Changing a nanobody against an Arabidopsis GST C-terminal domain-containing protein

Target sequence: MNVGFVSMARADEKGREVLAEKARELIMYLEKELVGKDYFGGKTVGFLDFVAGSLIPFCLERGWEGIGLEVITEEKFPEFKKWVRNLEKVEIVKDCVPPREKHVEHMNYMTERVRSS

Starting nanobody: QVQLQESGGGLVQPGGSLRLSCAASGSISDYNRVGWYRQAPGKQREPVAISLGKGITVYAEPVKGRFTISRDNAQNKVYLQMNSLKPEDTAVYYCWLVDLWDFDFSWGQGTQVTVSS

In silico complex, binder last:
């Protein structure tokens, strides 16, 4: 089951809810791993943070937000959300990630394009 | 969707070197994360190296100091220079690309690297 942007954007409301729940199951493993840590490697940013960051908060999550879908919430995933805030403060991350608000706006526009095709 | 094709794998003795290449069918930009994963027999795929763009690279601990990822955005190519190869580096190596801006993910078909006497 693909939890990516195109699959989510094209699904009907029921299908999106099923996909969102599968995504939350995957995020829960990350949430548990982050308990007591600032980063996956502990106190400092490392390789796994850059890999996971590239795939999830800076890609998947922004796509979901552009669709208008709230998959990851502070209430359910507080350690994940803390981790994203920590990542966004890392200088080299800030240099290599699109501005959040403009990126989400772009993904909202892309949602309409995907649904129209 | 960008298509990726790896090449440059082969059989090499311990201590030897190989250079893997990955040709992308579309443009590579600074908002593209590019990287290499490997999968040894009976093991899960593991990330090896990632290029965040703007000359920023990150490596998994087992390969740090021995492998170098590079990219040529103008030629739509990604490289992995592998030096001081060890038998435990034996795996299928996959090129990987994430387009953060348009939210697209691409994965190559892999190239075999075998390090054996």
């Amino acid at each position: 089951m693909n939890v990516g942007f195109v699959s989510m954007a094209r699904a009907d409301e029921k299908g999106r809810e099923v996909l969102a729940e599968k995504a939350r199951e995957l995020i829960m493993y990350l949430e548990k791993e982050l308990v007591g840590k600032d980063y996956f490697g502990g106190k400092t940013v490392g390789f796994l943070d850059f890999v996971a960051g590239s795939l999830i908060p800076f890609c998947l999550e922004r796509g979901w937000e552009g669709i208008g879908l709230e998959v990851i919430t502070e209430e359910k995933f507080p350690e994940f959300k803390k981790w994203v805030r920590n990542l966004e403060k890392v200088e080299i991350v800030k240099d290599c990630v699109p501005p959040r608000e403009k990126h989400v706006e772009h993904m909202n526009y892309m949602t309409e394009r995907v649904r129209s095709s | 969707q960008v298509q990726l094709q790896e090449s440059g794998g082969g059989l090499v003795q311990p201590g030897g070197s190989l250079r893997l290449s990955c040709a992308a069918s579309g443009s590579i930009s600074d908002y593209n994360r590019v990287g290499w994963y490997r999968q040894a027999p009976g093991k899960q795929r593991e990330p090896v190296a990632i290029s965040l763009g703007k000359g920023i690279t990150v490596y998994a601990e087992p390969v740090k100091g021995r492998f170098t990822i590079s990219r040529d955005n103008a030629q739509n190519k990604v490289y992995l220079q592998m030096n001081s190869l060890k038998p435990e580096d034996t795996a299928v190596y996959y090129c990987w690309l994430v387009d953060l801006w348009d939210f697209d993910f691409s994965w190559g078909q892999g190239t075999q690297v075998t390090v054996s006497s």

The site is a largely helical surface of the target. It includes hydrophobic F47, F50, V51, L55 and F58, along with S54, C59, the stretch from I92 to P98, and a helix bearing H103, H106 and M107. Residues are numbered sequentially along each chain, not by an antibody scheme. All structures and binding outcomes here are computed, not measured. Each mutant is made from the best design so far and compared with it.

Nanobody R33, in CDR1, hydrogen-bonds to target S54 and the C96 backbone. K54, in CDR2, rests on target D95 and C96, and L100, in CDR3, on target S54, F58, C59 and P98. How does R33→N/K54→D/L100→N affect predicted binding? Very negatively. No reliable pose emerges, so contacts cannot explain the loss, though the new aspartate might repel target D95.

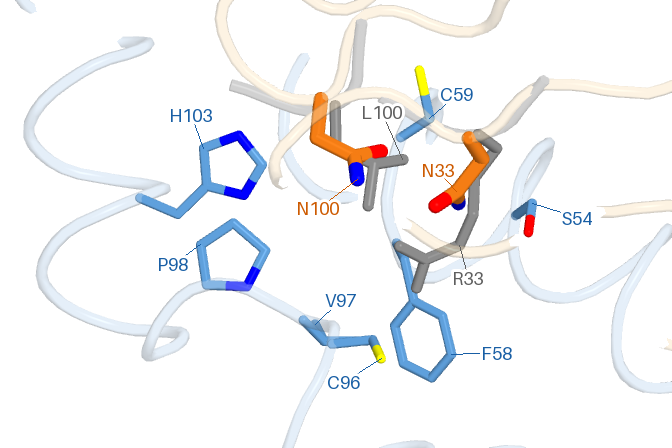
L100→N and R33→N laid onto the earlier pose near target S54, F58 and C96, with old side chains gray, new ones orange and target residues blue. These views use one predicted model apiece and draw its polar contacts as dashes; the text counts only contacts that most of the models share.

In CDR2, G53 grazes target C96, and V58 lies against target F47 and F50. Does G53→S/V58→L raise predicted binding? It doesn't; binding is about flat. Serine still only grazes C96, while leucine keeps F50 but not F47. The starting design stays.

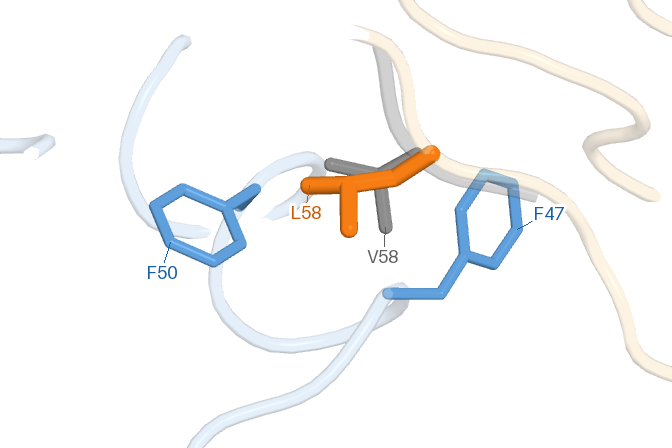
V58→L beside target F47 and F50.

Near L100 in CDR3, nanobody D102 hydrogen-bonds to target H106. What follows from K54→G/L100→T/D102→R, which also alters the lysine on target D95? Reduced predicted binding. Glycine makes no lasting contact, threonine keeps only a backbone hydrogen bond to target H103, and arginine loses the H106 bond. Any of these losses could contribute.

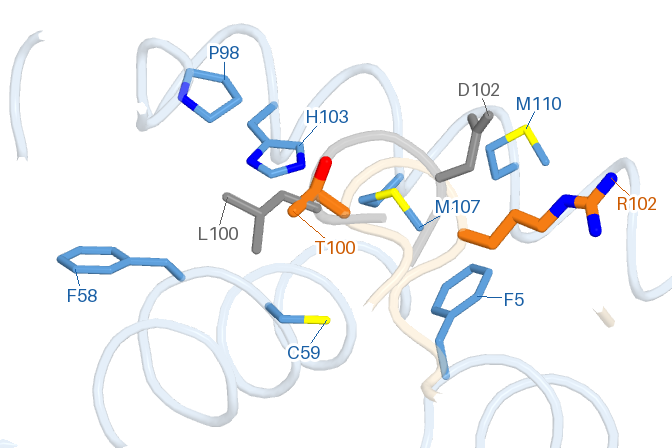
L100→T and D102→R near target F58, P98, H103 and M107.

Nanobody W101, next to L100, lies against target P98, K102, H103 and H106, and hydrogen-bonds to both histidines. What is the likely impact of L100→F/W101→F? Negative. Both rings find hydrophobic contacts, but the hydrogen bonds from these positions vanish, as does that of D102. Packing alone may not replace them.

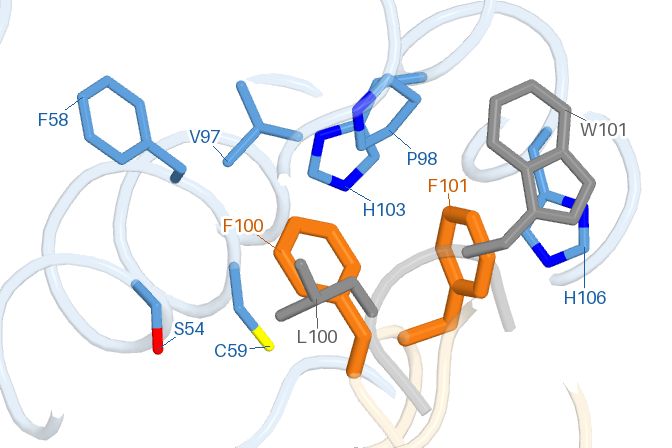
L100→F and W101→F among target F58, P98, H103 and H106.

Nanobody R33 and L100 both touch target S54, while G53 skims target C96. Is R33→H/G53→S/L100→Y expected to raise binding? No; it lowers it sharply, leaving no dependable pose to interpret. The serine appeared earlier without evident harm, so suspicion falls on the other two changes.

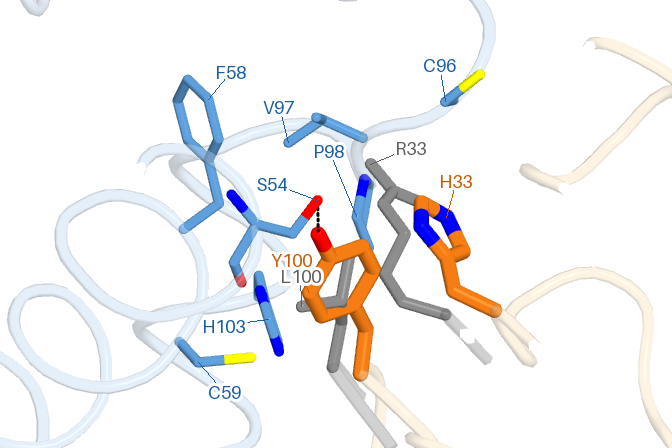
L100→Y and R33→H near target S54, F58, C59 and C96.

Y59, in CDR2, only brushes target F47, whereas L100 sits between target S54, F58, C59 and P98. What does Y59→L/L100→I mean for binding? It is predicted to improve, and both changes are carried forward. L59 remains marginal, and isoleucine keeps P98 and the backbone bond to target H103. Nanobody V98 gains target L55 and nanobody F103 gains target N2, so the loop may settle better, but neither change can be credited alone.

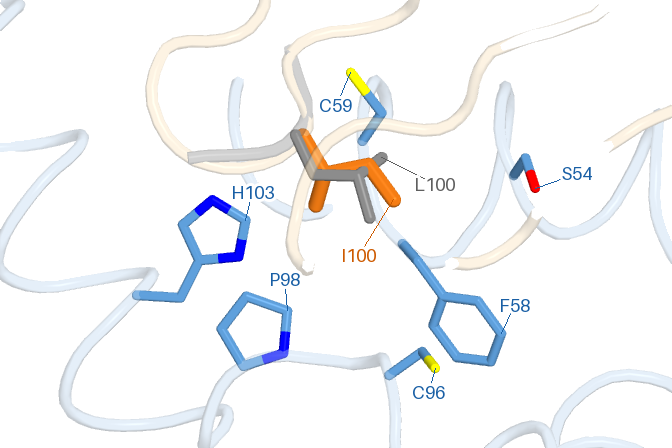
L100→I near target S54, F58, C59 and P98.

R33 bonds to target S54 and C96, and D104, in CDR3, to the backbone of target M1. How does R33→L/D104→M affect binding? Negatively, most likely. Leucine scarcely reaches target F50 and S54, and methionine holds no contact. Neither hydrophobic side chain can make the old hydrogen bonds, a plausible cause.

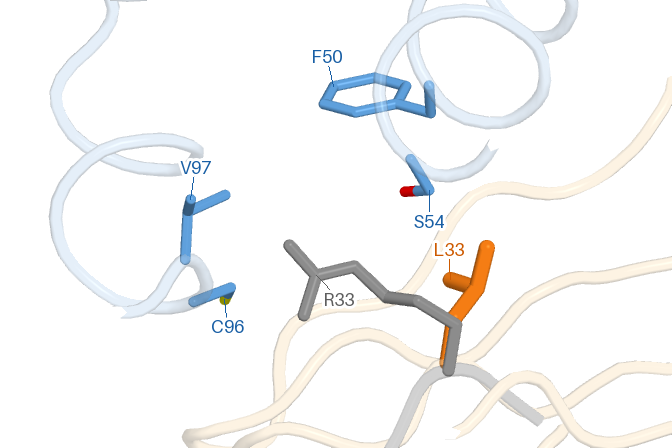
R33→L near target F50, S54 and C96.

D30, in CDR1, makes only glancing contact with target C96. Does D30→S raise predicted binding? It does, and it is kept. Serine has no stable target contact, but nanobody K54 gains packing and a hydrogen bond to the backbone at target D95, and framework P47 gains target V51. The benefit seems indirect, perhaps from removing a negative charge near D95.

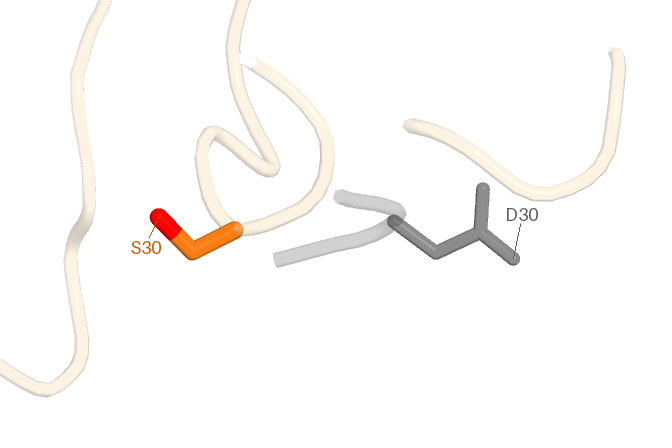
D30→S, with the old nanobody laid onto the new pose and no target residue close enough to draw.

I56, in CDR2, touches target I92; I100 touches target S54, C59 and P98; and D102 bonds to target H106. What is the consequence of I56→L/I100→T/D102→V? Greatly reduced predicted binding. Leucine adds target C96, but threonine again retains only its backbone bond, and both residue 102 and W101 lose a hydrogen bond to H106. The damage probably lies in CDR3.

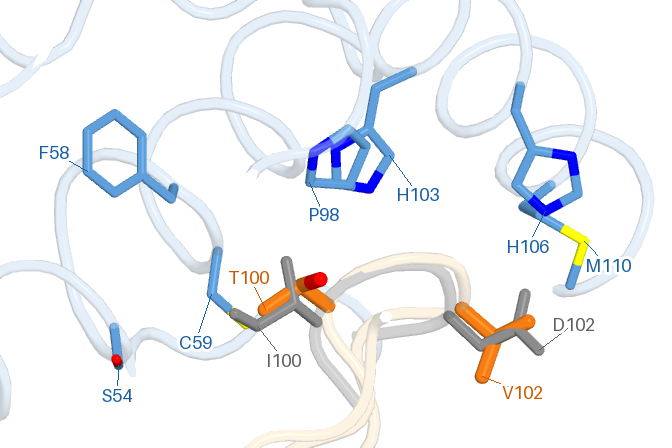
I100→T and D102→V near target C59, P98, H103 and H106.

Nanobody F103, in CDR3, spreads over target F5, M8, C59, L60, G63 and M107. V58 covers target F47 and F50, and I100 covers target S54, C59 and P98. What is the likely impact of V58→L/I100→H/F103→L? Positive, and all three changes join the best design so far. L58 holds both phenylalanines, H100 meets target V97 and P98 while keeping its backbone bond, and L103 fits against target C59, H103 and M107. R33 leaves target C96 to bond with the backbone of target S54 and F58. This rearrangement may matter more than the breadth of the old ring's contacts, though the changes cannot be separated.

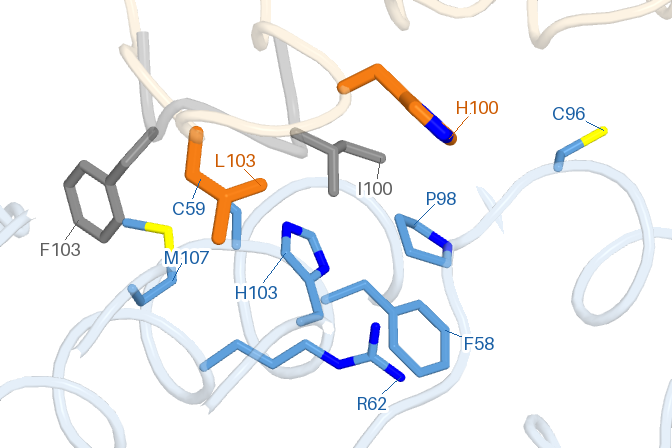
F103→L and I100→H among target F58, C59, P98, H103 and M107.

W101 still spans target P98, K102, H103 and H106. Does W101→Q raise predicted binding? It doesn't; it lowers it greatly. Glutamine hardly touches the target, H100 loses target P98, and D102 loses its bond to target H106. This lone change suggests that the broad indole both covers the site and steadies its neighbours.

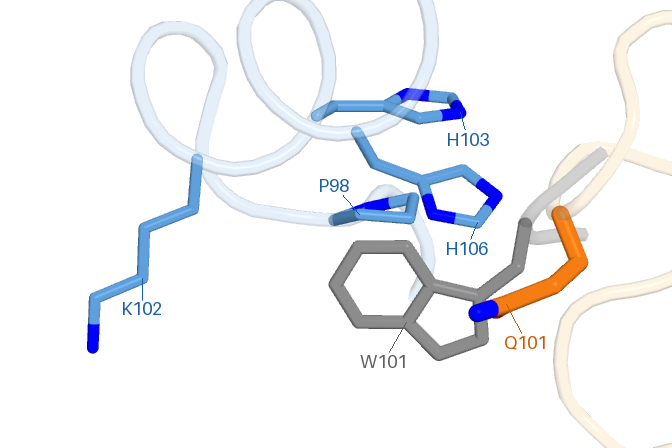
W101→Q beside target P98, K102, H103 and H106.

R33 now grips target S54 and F58, H100 rests on target V97 and P98, and D102 bonds to target H106. What follows from R33→K/H100→Y/D102→S? Much weaker predicted binding. Tyrosine packs on target F58, P98 and H103, but lysine turns to target C96 and serine loses H106. Positive charge alone may not replace arginine's branched hydrogen-bonding group, although the other changes cloud this.

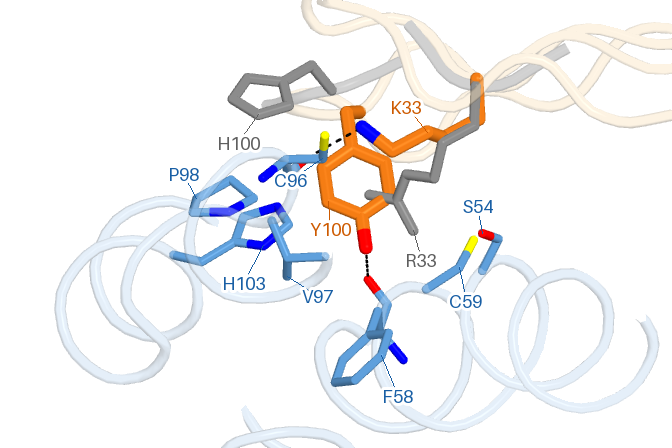
H100→Y and R33→K near target S54, F58, C96 and P98.

Nanobody L59 skims target F47, while W101 covers target P98 through H106. How does L59→G/W101→M affect binding? Very negatively, most likely. Glycine is just as marginal, methionine keeps only H106, and R33 loses its bonds to the target backbone. Hydrophobicity without tryptophan's shape seems insufficient, though glycine may also loosen CDR2.

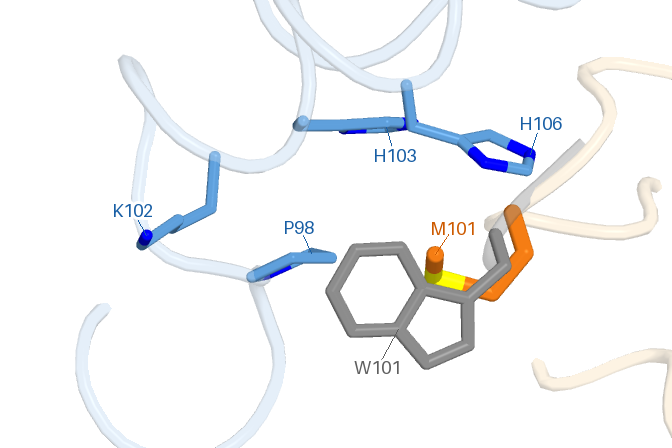
W101→M beside target P98, K102, H103 and H106.

R33 and D102 supply hydrogen bonds to the target's S54 and F58 backbone and to its H106, respectively. Is R33→Y/D102→R expected to raise binding? No; it falls steeply. Tyrosine lies on target S54 and C96 without bonding, and arginine only skirts target F5 and M107. Losing both polar anchors is the likely cause.

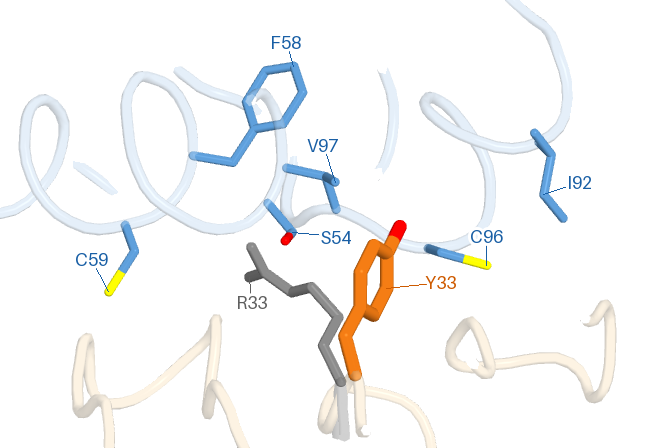
R33→Y near target S54, F58 and C96.

G53 sits at the edge of target C96, and F105, in CDR3, rests on target L55. What does G53→L/F105→H mean for binding? A large predicted drop. Leucine makes only faint contacts, histidine loses L55, and the pose shifts, breaking the bonds from R33 to the target backbone. Added bulk at 53 or a more polar ring at 105 could be responsible.

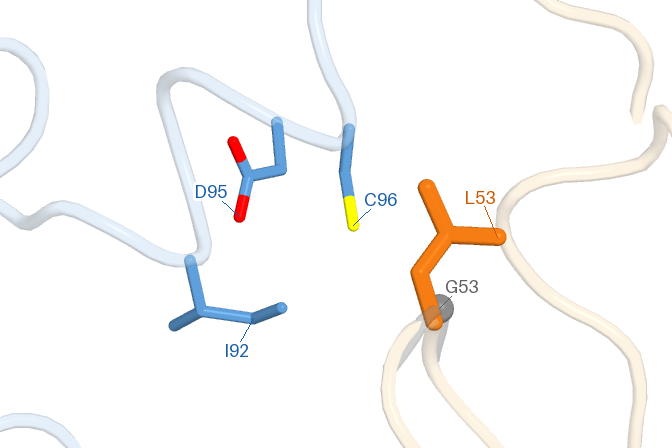
G53→L near target I92, D95 and C96, with the old nanobody laid onto the new pose.

R33 both packs against and bonds to target S54 and F58. What is the likely impact of R33→F? Strongly negative. The ring meets target S54 and C96 but cannot donate hydrogen bonds, and nanobody W96 and H100 lose target L55 and P98. As a lone change, it supports the inference that this spot needs a long hydrogen-bond donor.

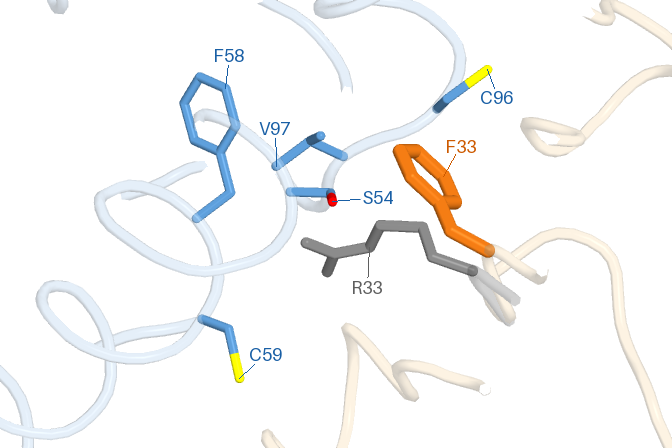
R33→F near target S54, F58 and C96.

The best design overall carries D30→S/V58→L/Y59→L/L100→H/F103→L. It has a confidently modelled interface and is predicted to bind far better than the start.

Final sequence: QVQLQESGGGLVQPGGSLRLSCAASGSISSYNRVGWYRQAPGKQREPVAISLGKGITLLAEPVKGRFTISRDNAQNKVYLQMNSLKPEDTAVYYCWLVDHWDLDFSWGQGTQVTVSS

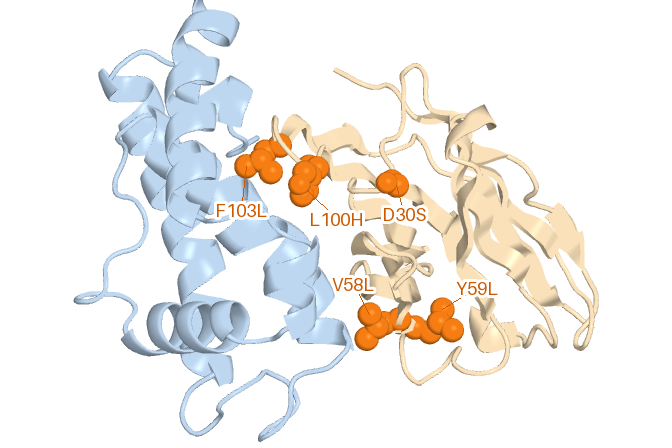
The whole final complex, with the target pale blue, the nanobody pale orange and side chains that differ from the start as orange spheres.

For this target, the predictions favor arginine at nanobody position 33, bonding to the backbone of target S54 and F58, and tryptophan at 101, covering target P98, K102, H103 and H106. These have the clearest support. They also favor aspartate at 102 facing target H106, though it was only changed alongside other positions.

Around these anchors, the favored design sets hydrophobic P47, I50, L52 and L58 against the target's F47, F50 and V51 patch, and aromatic Y37, W96 and F105 against target L55. Leucine at 103 fits beside target C59 and M107. Position 100 accommodates leucine, isoleucine or histidine against target P98, with its backbone bonded to target H103, and serine is preferred to aspartate at 30. The predictions argue against replacing R33 or shrinking W101 and, less firmly, against losing D102, threonine at 100, or combining bulk at 53 with a polar ring at 105.